# Reading a nanobody interface on aspartate 1-decarboxylase

The target was bacterial aspartate 1-decarboxylase.

Target sequence: MQRNMLRAKLHRATVTQADLDYEGSCGIDEDLLDAADMREYEKIELYNVNNGERFSTYIIKGKRGSGEISLNGAAARRAHVGDKLIICTYAPMNEEEVANYKPKIVLLGDGNRIKEIKAV

Starting nanobody: QVQLQESGGGLVQSGGSLRLSCAASRNISKFLMMGWYRQAPGNQRELVASIYNDGSTRYVDSVKGRFTISRDIAENTVYLQMNSLNPEDTAVYYCKGIYNEGDRNYSYWGKGTQVTVSS

Predicted starting complex, target first:
Amino acid sequence: MQRNMLRAKLHRATVTQADLDYEGSCGIDEDLLDAADMREYEKIELYNVNNGERFSTYIIKGKRGSGEISLNGAAARRAHVGDKLIICTYAPMNEEEVANYKPKIVLLGDGNRIKEIKAV
Amino acid sequence: QVQLQESGGGLVQSGGSLRLSCAASRNISKFLMMGWYRQAPGNQRELVASIYNDGSTRYVDSVKGRFTISRDIAENTVYLQMNSLNPEDTAVYYCKGIYNEGDRNYSYWGKGTQVTVSS
Repeated sequence: MQRNMLRAKLHRATVTQADLDYEGSCGIDEDLLDAADMREYEKIELYNVNNGERFSTYIIKGKRGSGEISLNGAAARRAHVGDKLIICTYAPMNEEEVANYKPKIVLLGDGNRIKEIKAV
Repeated sequence: QVQLQESGGGLVQSGGSLRLSCAASRNISKFLMMGWYRQAPGNQRELVASIYNDGSTRYVDSVKGRFTISRDIAENTVYLQMNSLNPEDTAVYYCKGIYNEGDRNYSYWGKGTQVTVSS
């Protein structure tokens, strides 16, 4: 039996750019990807804290150290620059994997600076 | 302000082992994350393994079961044990750390150490 488990989260990421005319994706600073153990082209679920929108897209690498969280294409209609997002990945896991796993949780502060990296 | 220095690279035959060391000038328990990256000529630098402040580790698929990242807090050193090496592992290996300095985080990189795996 496979369970779809929260694998990693960027908590309260600030949208830095929204570009309706670019192909849909989410650009994420590579340091944030490393901290959260996220990969380019991985599917993400995004929850907008400011307006309640929930949507999905895929990751594109953003400039390392920039603090970039950019929404492109259709996703740009779901948020404004300055909005806070919860960005999650999920993975199917069997019962053995579930028993031995901890999700990677990255808490962000001003400028998308990493405040804390924790496992729950 | 933080300095990271890699060592332990060299030439090794296929199937061999090496242990890389990354010595830090600051207390490594203060890093939010440390990791090993590698860059082959003509390629981008890629993540190999990381260790987080809670001791948890992550690996890319190509090295799982062969490489082990670890740390010795008393020695301020992070290690990469590399077993069952093959020629595709040939690269310059870099140590990286994300360090919190009060109200900011900073990323620090070492200067790299060459690993060459002969067939």

Nothing here was tested in an assay: the structures are modelled, and every effect on binding is a computed prediction. Numbering runs sequentially along each chain and follows no antibody scheme.

## CDR2 beside K104

Trial 1 made a single substitution, S56D, in CDR2. In the starting design, the baseline at this point, S56 hydrogen-bonded to the target's K104, a strand residue. Annotation for S56D: affinity-enhancing, as predicted. It was carried forward. D56 formed a salt bridge with K104 in place of the hydrogen bond. The binder's Y52 also gained a hydrogen bond to the backbone of A35, and its D54 packed against A119. The likely reason is charge: aspartate is negative and lysine positive, while serine is neutral.

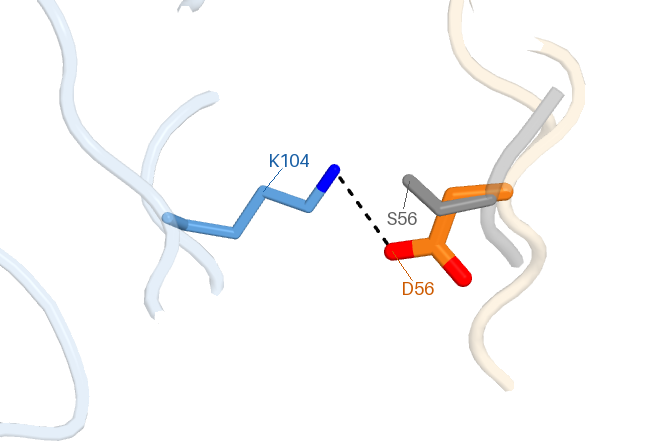
Close-up of S56D, with the old side chain gray, the new one orange and the target's K104 blue. Throughout, dashed lines are the polar contacts of just the one model drawn; some don't hold up in repeat predictions, and the text doesn't count them.

## CDR3 along the R113–I114 strand

Trial 2 paired M34L in CDR1 with N100T in CDR3. M34 had no steady contact with the target, and N100 only grazed K115. With M34L and N100T installed, the binder was predicted to prove a superior one, and both became part of the baseline. L34 still made no steady contact, but T100 packed against R113 and hydrogen-bonded to the backbone of I114. These new contacts probably account for much of the gain, though the two substitutions were never separated.

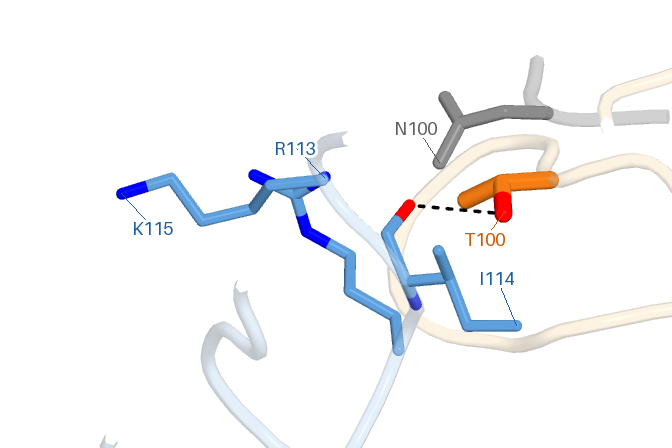
Close-up of N100T, with the target's R113, I114 and K115.

Trial 3 combined D54W in CDR2 with N105I in CDR3. D54 hydrogen-bonded to the backbone of A119. N105 did the same to the backbones of N112 and I114, and packed on R113 and I114. Annotation for D54W with N105I: probably a much worse binder, by prediction. The baseline stayed as it was. The model could not place the variant with confidence, so no new contacts can be read. An isoleucine side chain cannot hydrogen-bond, which may have cost N105's two bonds, but D54W could share the blame.

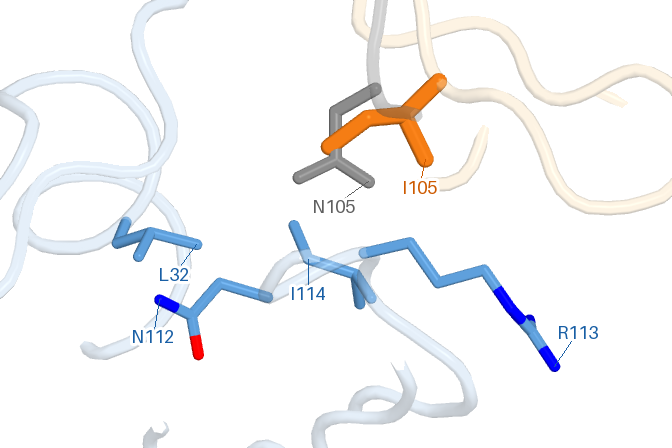
Close-up of N105I, laid onto the earlier design's pose, with the target's L32, N112, R113 and I114.

## D54 and its charged neighbours

Trial 4 combined D54L with K96I in CDR3. D54 held its hydrogen bond to the backbone of A119. K96 formed a salt bridge with D31 on a target helix and packed on R64, whose like charge also lay close. Of the two, the baseline and the variant, the better binder was predicted to be the baseline, by a wide margin, so neither substitution was kept. The variant's placement was too uncertain to show contacts. Leucine cannot replace the hydrogen bond D54 made, a plausible part of the loss, but the pair cannot be divided.

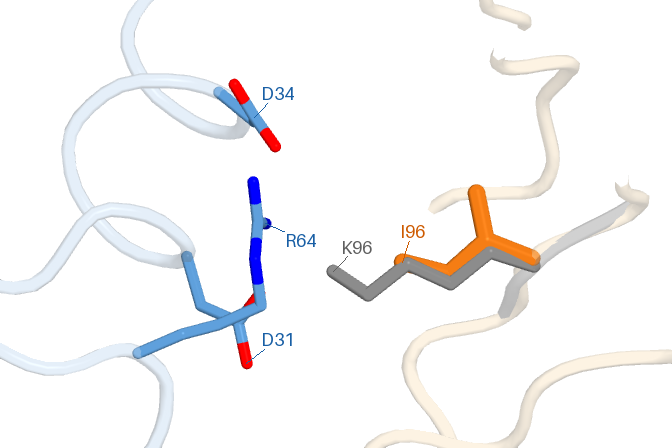
Close-up of K96I, laid onto the earlier design's pose, with the target's D31, D34 and R64.

Trial 5 tried D54Y together with R58Y, both in CDR2. D54 was bonded to the A119 backbone as before. R58 formed a salt bridge with D37, hydrogen-bonded to the backbone of K102 and packed on D37 and K104, despite the like charges of R7 and K104 nearby. The likely effect of the pair, as modelled, was that binding got much weaker, and the baseline was retained. No trustworthy arrangement emerged for either tyrosine. Tyrosine carries no positive charge to pair with D37, which may be one reason.

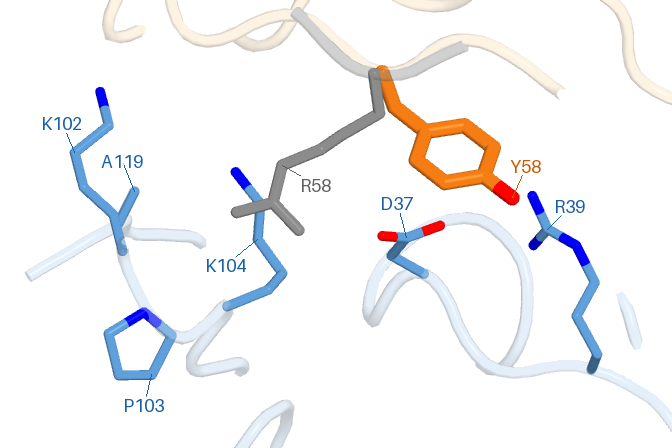
Close-up of R58Y, laid onto the earlier design's pose, with the target's D37, R39, K102, P103, K104 and A119.

## CDR3 from D103 to S107, with its neighbours

Trial 6 made one substitution, D103A. D103 lay at the margin of the interface, lightly touching D110, G111 and R113. Annotation for D103A: affinity-reducing, as predicted. It was not carried forward. A103 still brushed D110 and R113, so the contacts explain little. Losing a negative charge near R113 may have mattered, although D110 was close by as well.

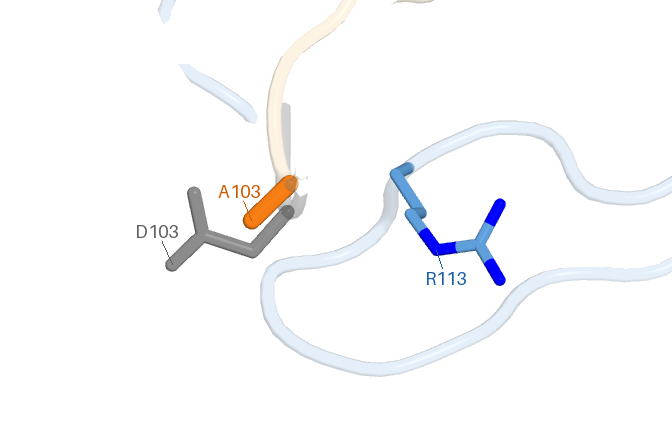
Close-up of D103A, with the target's R113.

Trial 7 brought together R58Y, T100D and S107I. R58 paired with D37 and bonded to the K102 backbone; T100 packed on R113 and bonded to the I114 backbone; S107 hydrogen-bonded to D31. With these three installed, the binder was expected to prove far inferior, and the baseline held. Once more the pose was not reliable enough to read. Isoleucine at 107 could not hydrogen-bond to D31, a possible contributor among three.

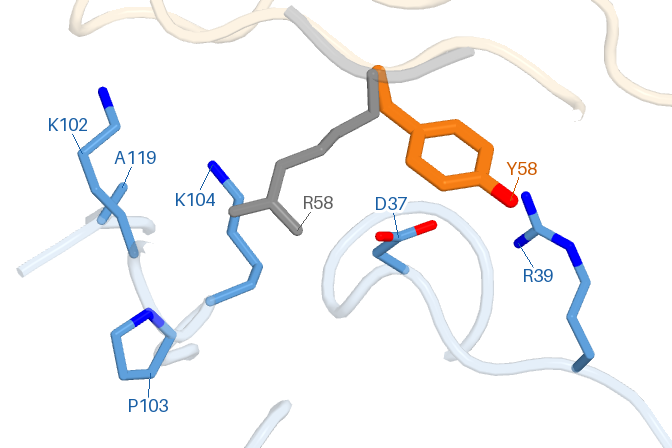
Close-up of R58Y, laid onto the earlier design's pose, with the target's D37, R39, K102, P103, K104 and A119.

Trial 8 joined L32Y in CDR1, D54N in CDR2 and T100R in CDR3. The binder's L32 packed on I114, D54 bonded to the backbone of A119, and T100 kept its contacts with R113 and I114. Annotation for the trio: probably a much worse binder, by prediction. All three were dropped. The modelled position of the variant was not dependable. Arginine at 100 would put a positive charge beside the target's R113, a likely source of repulsion, but its share of the loss is unknown.

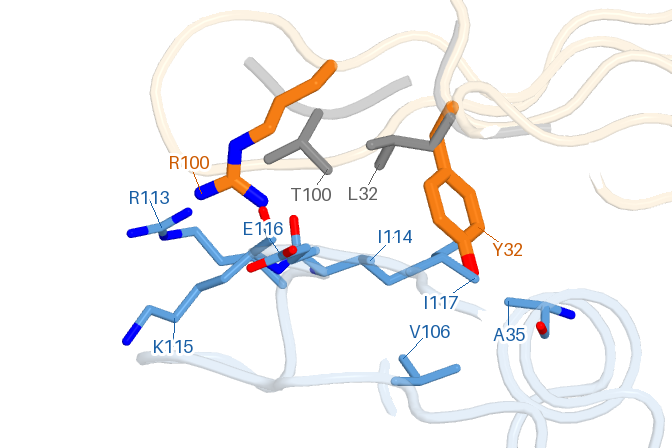
Close-up of L32Y and T100R, laid onto the earlier design's pose, with the target's A35, V106, R113, I114, K115, E116 and I117.

## Position 52 at the centre of CDR2

Trial 9 paired Y52N with R104N in CDR3. Y52 packed on A35, K104 and I117 and hydrogen-bonded to the backbone of D34, while R104 only skimmed R113. Of the two, the baseline and the variant, the baseline was predicted to be the better binder by far, and it remained in place. The model gave no firm placement for the new side chains. Asparagine is smaller than tyrosine and has no aromatic ring, so it probably could not fill the same space against the target.

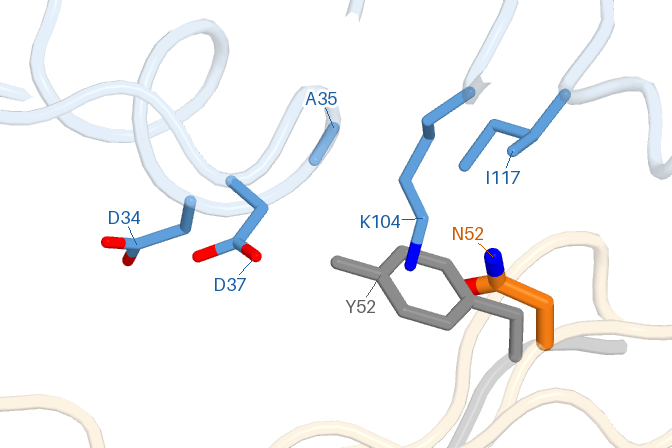
Close-up of Y52N, with the target's D34, A35, D37, K104 and I117.

Trial 10 paired Y52I with D56E. Y52 had the contacts just described; D56 formed salt bridges with K102 and K104 and packed on A119. The likely effect, as computed, was much weaker binding, so the baseline was left unchanged. Here too the predicted pose was unreliable. Isoleucine is hydrophobic but not aromatic, which may have hurt at 52. Glutamate keeps aspartate's charge on a longer side chain, and its effect cannot be separated.

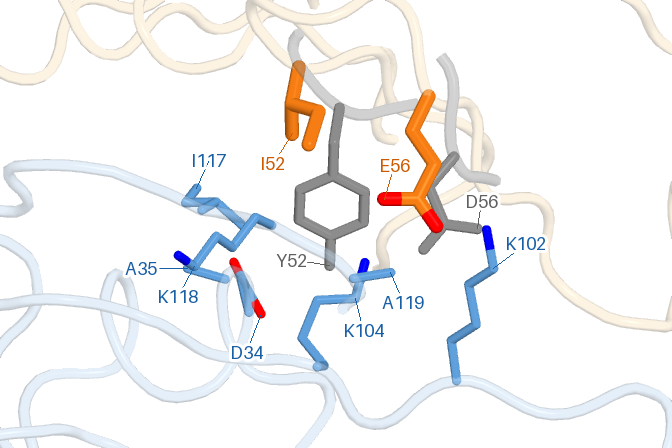
Close-up of Y52I and D56E, with the target's D34, A35, K102, K104, I117, K118 and A119.

## The hydrophobic patch at I114 and I117

Trial 11 made three substitutions: L32F, Y52F and K96L. The binder's L32 packed on I114. Y52 packed on A35, K104 and I117 and bonded to the D34 backbone. K96 formed a salt bridge with D31 and packed on R64, a like charge. Annotation for the trio: affinity-enhancing, as predicted. All three entered the baseline. F32 now packed on I114, K115 and I117. F52 kept its packing but lost the hydrogen bond, and L96 still packed on R64 but lost the salt bridge. The broader hydrophobic contact of F32 may have outweighed those losses, though no trial isolated it.

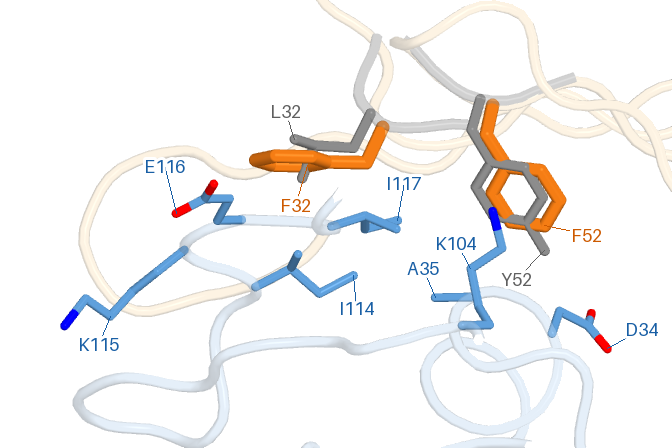
Close-up of Y52F and L32F, with the target's D34, A35, K104, I114, K115, E116 and I117.

Trial 12 combined F52Y, D56S and I98L. F52 packed on A35, K104 and I117, D56 formed a salt bridge with K104, and I98 in CDR3 packed on D31. With the trio installed, the binder was predicted to prove far inferior, and the baseline stood. Its contacts could not be modelled with confidence. Serine has no charge to pair with K104, so D56S is a reasonable suspect, but not an isolated one.

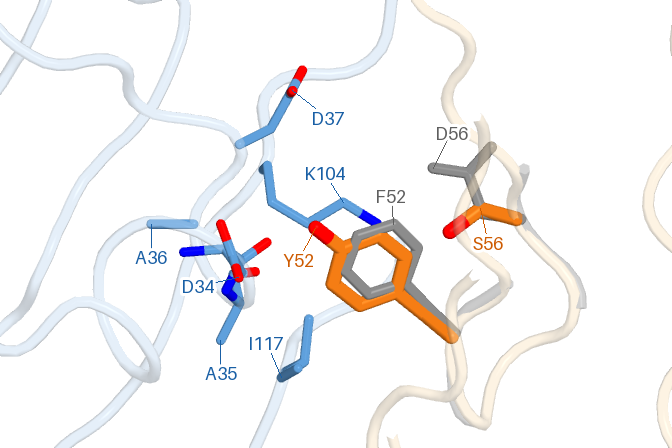
Close-up of F52Y and D56S, laid onto the earlier design's pose, with the target's D34, A35, A36, D37, K104 and I117.

Trial 13 paired F32K with R58A. F32 packed on I114, K115 and I117; R58 held its salt bridge with D37 and its hydrogen bond to the K102 backbone. Annotation for the pair: probably a much worse binder, by prediction. Neither was adopted. The model settled on no clear pose. Lysine would bring a positive charge to a hydrophobic patch bordered by K115, a likely mismatch, while alanine would remove R58's charge.

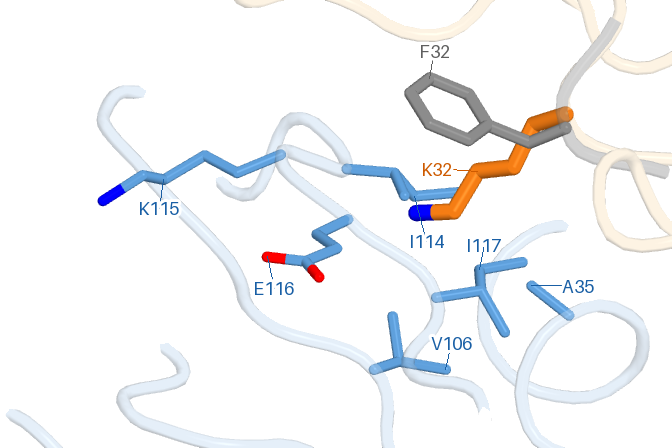
Close-up of F32K, laid onto the earlier design's pose, with the target's A35, V106, I114, K115, E116 and I117.

## The charged rim of CDR2

Trial 14 tested D54N alone. D54 packed on A119 in the loop that ends near K118. Of the two, the baseline and the D54N variant, the better binder was predicted to be the baseline, by a large margin, so D54 stayed. The variant could not be positioned with confidence. Asparagine is close to aspartate in size but uncharged, so the lost negative charge is the likeliest cause, even though packing was the only contact seen beforehand.

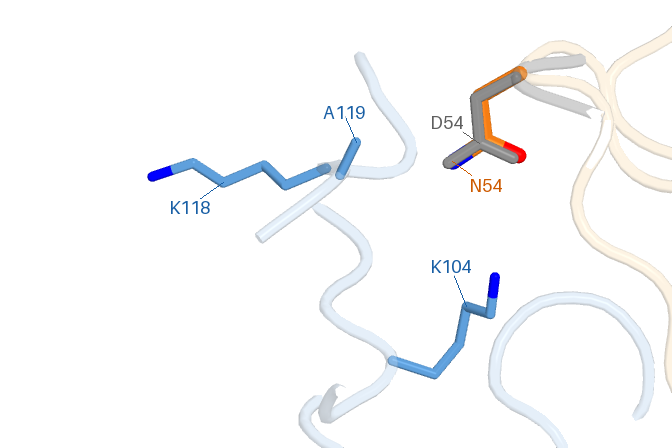
Close-up of D54N, laid onto the earlier design's pose, with the target's K104, K118 and A119.

Trial 15 combined N53R, R58Y and T100F. N53 lightly touched I117, R58 paired with D37 and bonded to the K102 backbone, and T100 packed on R113 and bonded to the I114 backbone. The likely effect, as modelled, was much weaker binding, and the baseline was kept. No new contacts could be trusted. Phenylalanine's side chain cannot replace T100's hydrogen bond, one possible cause among three.

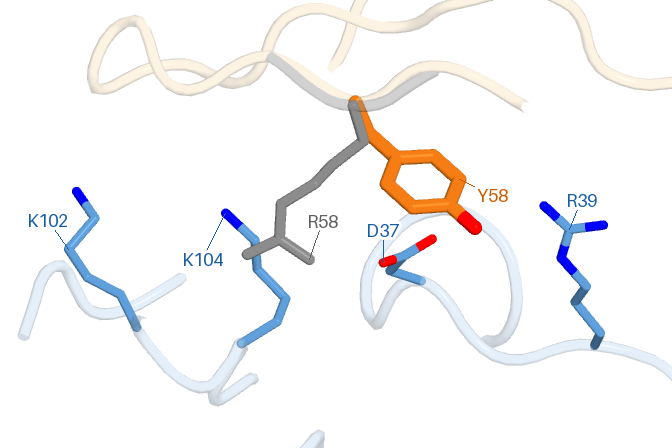
Close-up of R58Y, laid onto the earlier design's pose, with the target's D37, R39, K102 and K104.

Trial 16 paired R58D with Y106F in CDR3. R58 had the same salt bridge and hydrogen bond, and Y106 just reached D31. Annotation for the pair: strongly affinity-reducing, as predicted. Both were set aside. The pose was again indistinct. Aspartate at 58 would set a negative charge against the target's D37, so repulsion is a likely factor.

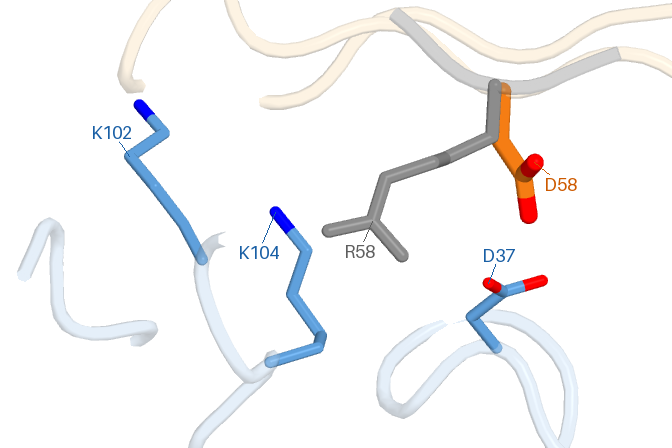
Close-up of R58D, laid onto the earlier design's pose, with the target's D37, K102 and K104.

## CDR1 and CDR2 facing the D34 helix

Trial 17 paired M33F in CDR1 with N53S in CDR2. M33 packed on D34, and N53 lightly touched I117. With both installed, the binder was predicted to prove superior, and both were carried forward. F33 and S53 met the same target residues as their predecessors. The visible changes lay nearby: D54 formed a salt bridge with K104, and D56 packed on K102. That added charge pairing may explain the gain, but how the substitutions produced it is unclear.

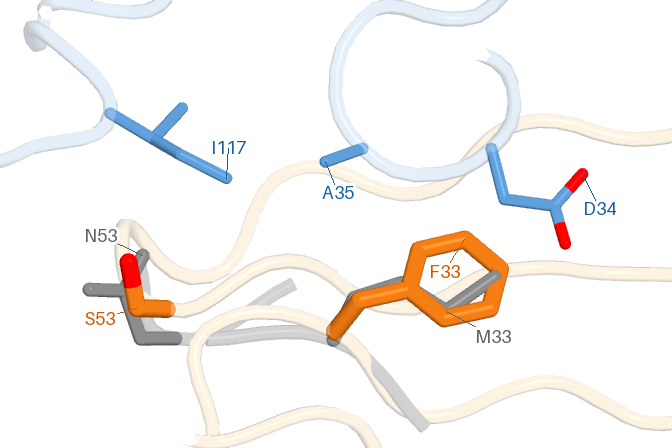
Close-up of M33F and N53S, with the target's D34, A35 and I117.

## The lysines at K102 and K104

Trial 18 combined D54E, R58K and Y106K. D54 formed its salt bridge with K104. R58 paired with D37, bonded to the K102 backbone and packed on K104, and Y106 brushed D31. Annotation for the trio: probably a much worse binder, by prediction. The baseline was unchanged. E54 moved to K118 and the A119 backbone, giving up K104. K58 kept the D37 salt bridge but lost the K102 bond, and K106 still only brushed D31. The lost contacts at K102 and K104 probably contributed.

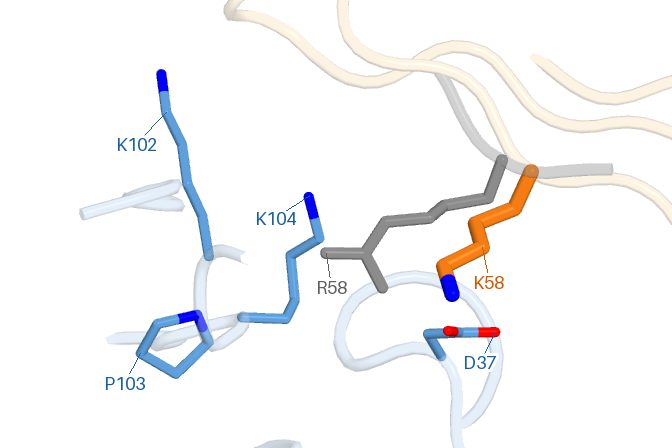
Close-up of R58K, with the target's D37, K102, P103 and K104.

Trial 19 combined D56S, T100N and Y106H. D56 formed salt bridges with K102 and K104, T100 had its R113 and I114 contacts, and Y106 was peripheral, near D31. Of the two, the baseline and the variant, the better binder was predicted to be the baseline, by a wide margin, and it was retained. S56 kept only a hydrogen bond to K104, N100 merely grazed R113 and I114, and H106 stayed peripheral. Losing the charge at 56 is a likely part of the cause.

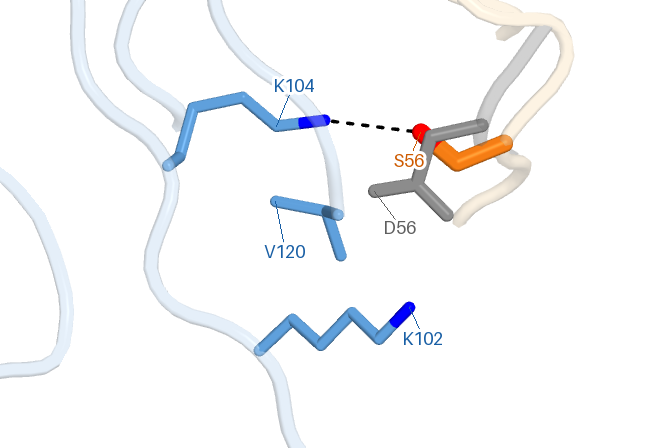
Close-up of D56S, with the target's K102, K104 and V120.

## The overall best design

The best design was the one that emerged from the M33F, N53S trial, predicted to bind far better than the starting nanobody.

Final sequence: QVQLQESGGGLVQSGGSLRLSCAASRNISKFFFLGWYRQAPGNQRELVASIFSDGDTRYVDSVKGRFTISRDIAENTVYLQMNSLNPEDTAVYYCLGIYTEGDRNYSYWGKGTQVTVSS

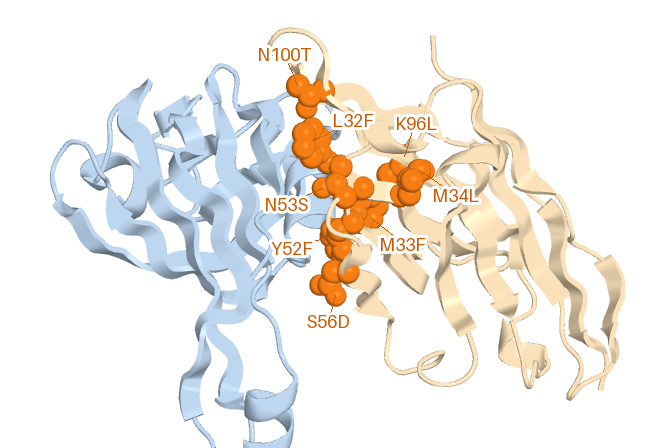
The whole final complex, with the target pale blue, the binder pale orange and the side chains that differ from the start shown as orange spheres.

## What this target wants from a binder

The predictions favor negative charge facing K102 and K104. Aspartate at 56 is the best supported choice, since S56D helped on its own and both returns to serine fell in losing combinations. Aspartate at 54 is also favored: D54N alone was strongly unfavorable, and every other replacement, glutamate included, lost in company.

At 58, arginine is favored for its pairing with D37 and its bond to the K102 backbone. Tyrosine, alanine, aspartate and lysine all lost there, though never alone.

Against A35, I114 and I117, the predictions favor hydrophobic and aromatic side chains: phenylalanine at 32, and tyrosine or phenylalanine at 52. Lysine at 32, and asparagine or isoleucine at 52, appeared only in losing combinations. Phenylalanine at 33, facing D34, arrived in a winning pair, so its own share is unknown.

In CDR3, small polar residues that can hydrogen-bond are favored: threonine at 100, asparagine at 105 and serine at 107, though none was isolated. Aspartate at 103 is worth keeping, as D103A alone was unfavorable. Position 96 remains open, since leucine came in with a winning trio and isoleucine with a losing pair.

What to avoid, on these predictions, is removing the negative charges that face the lysines, placing positive charge beside R113 or K115, and giving up the arginine that reaches D37.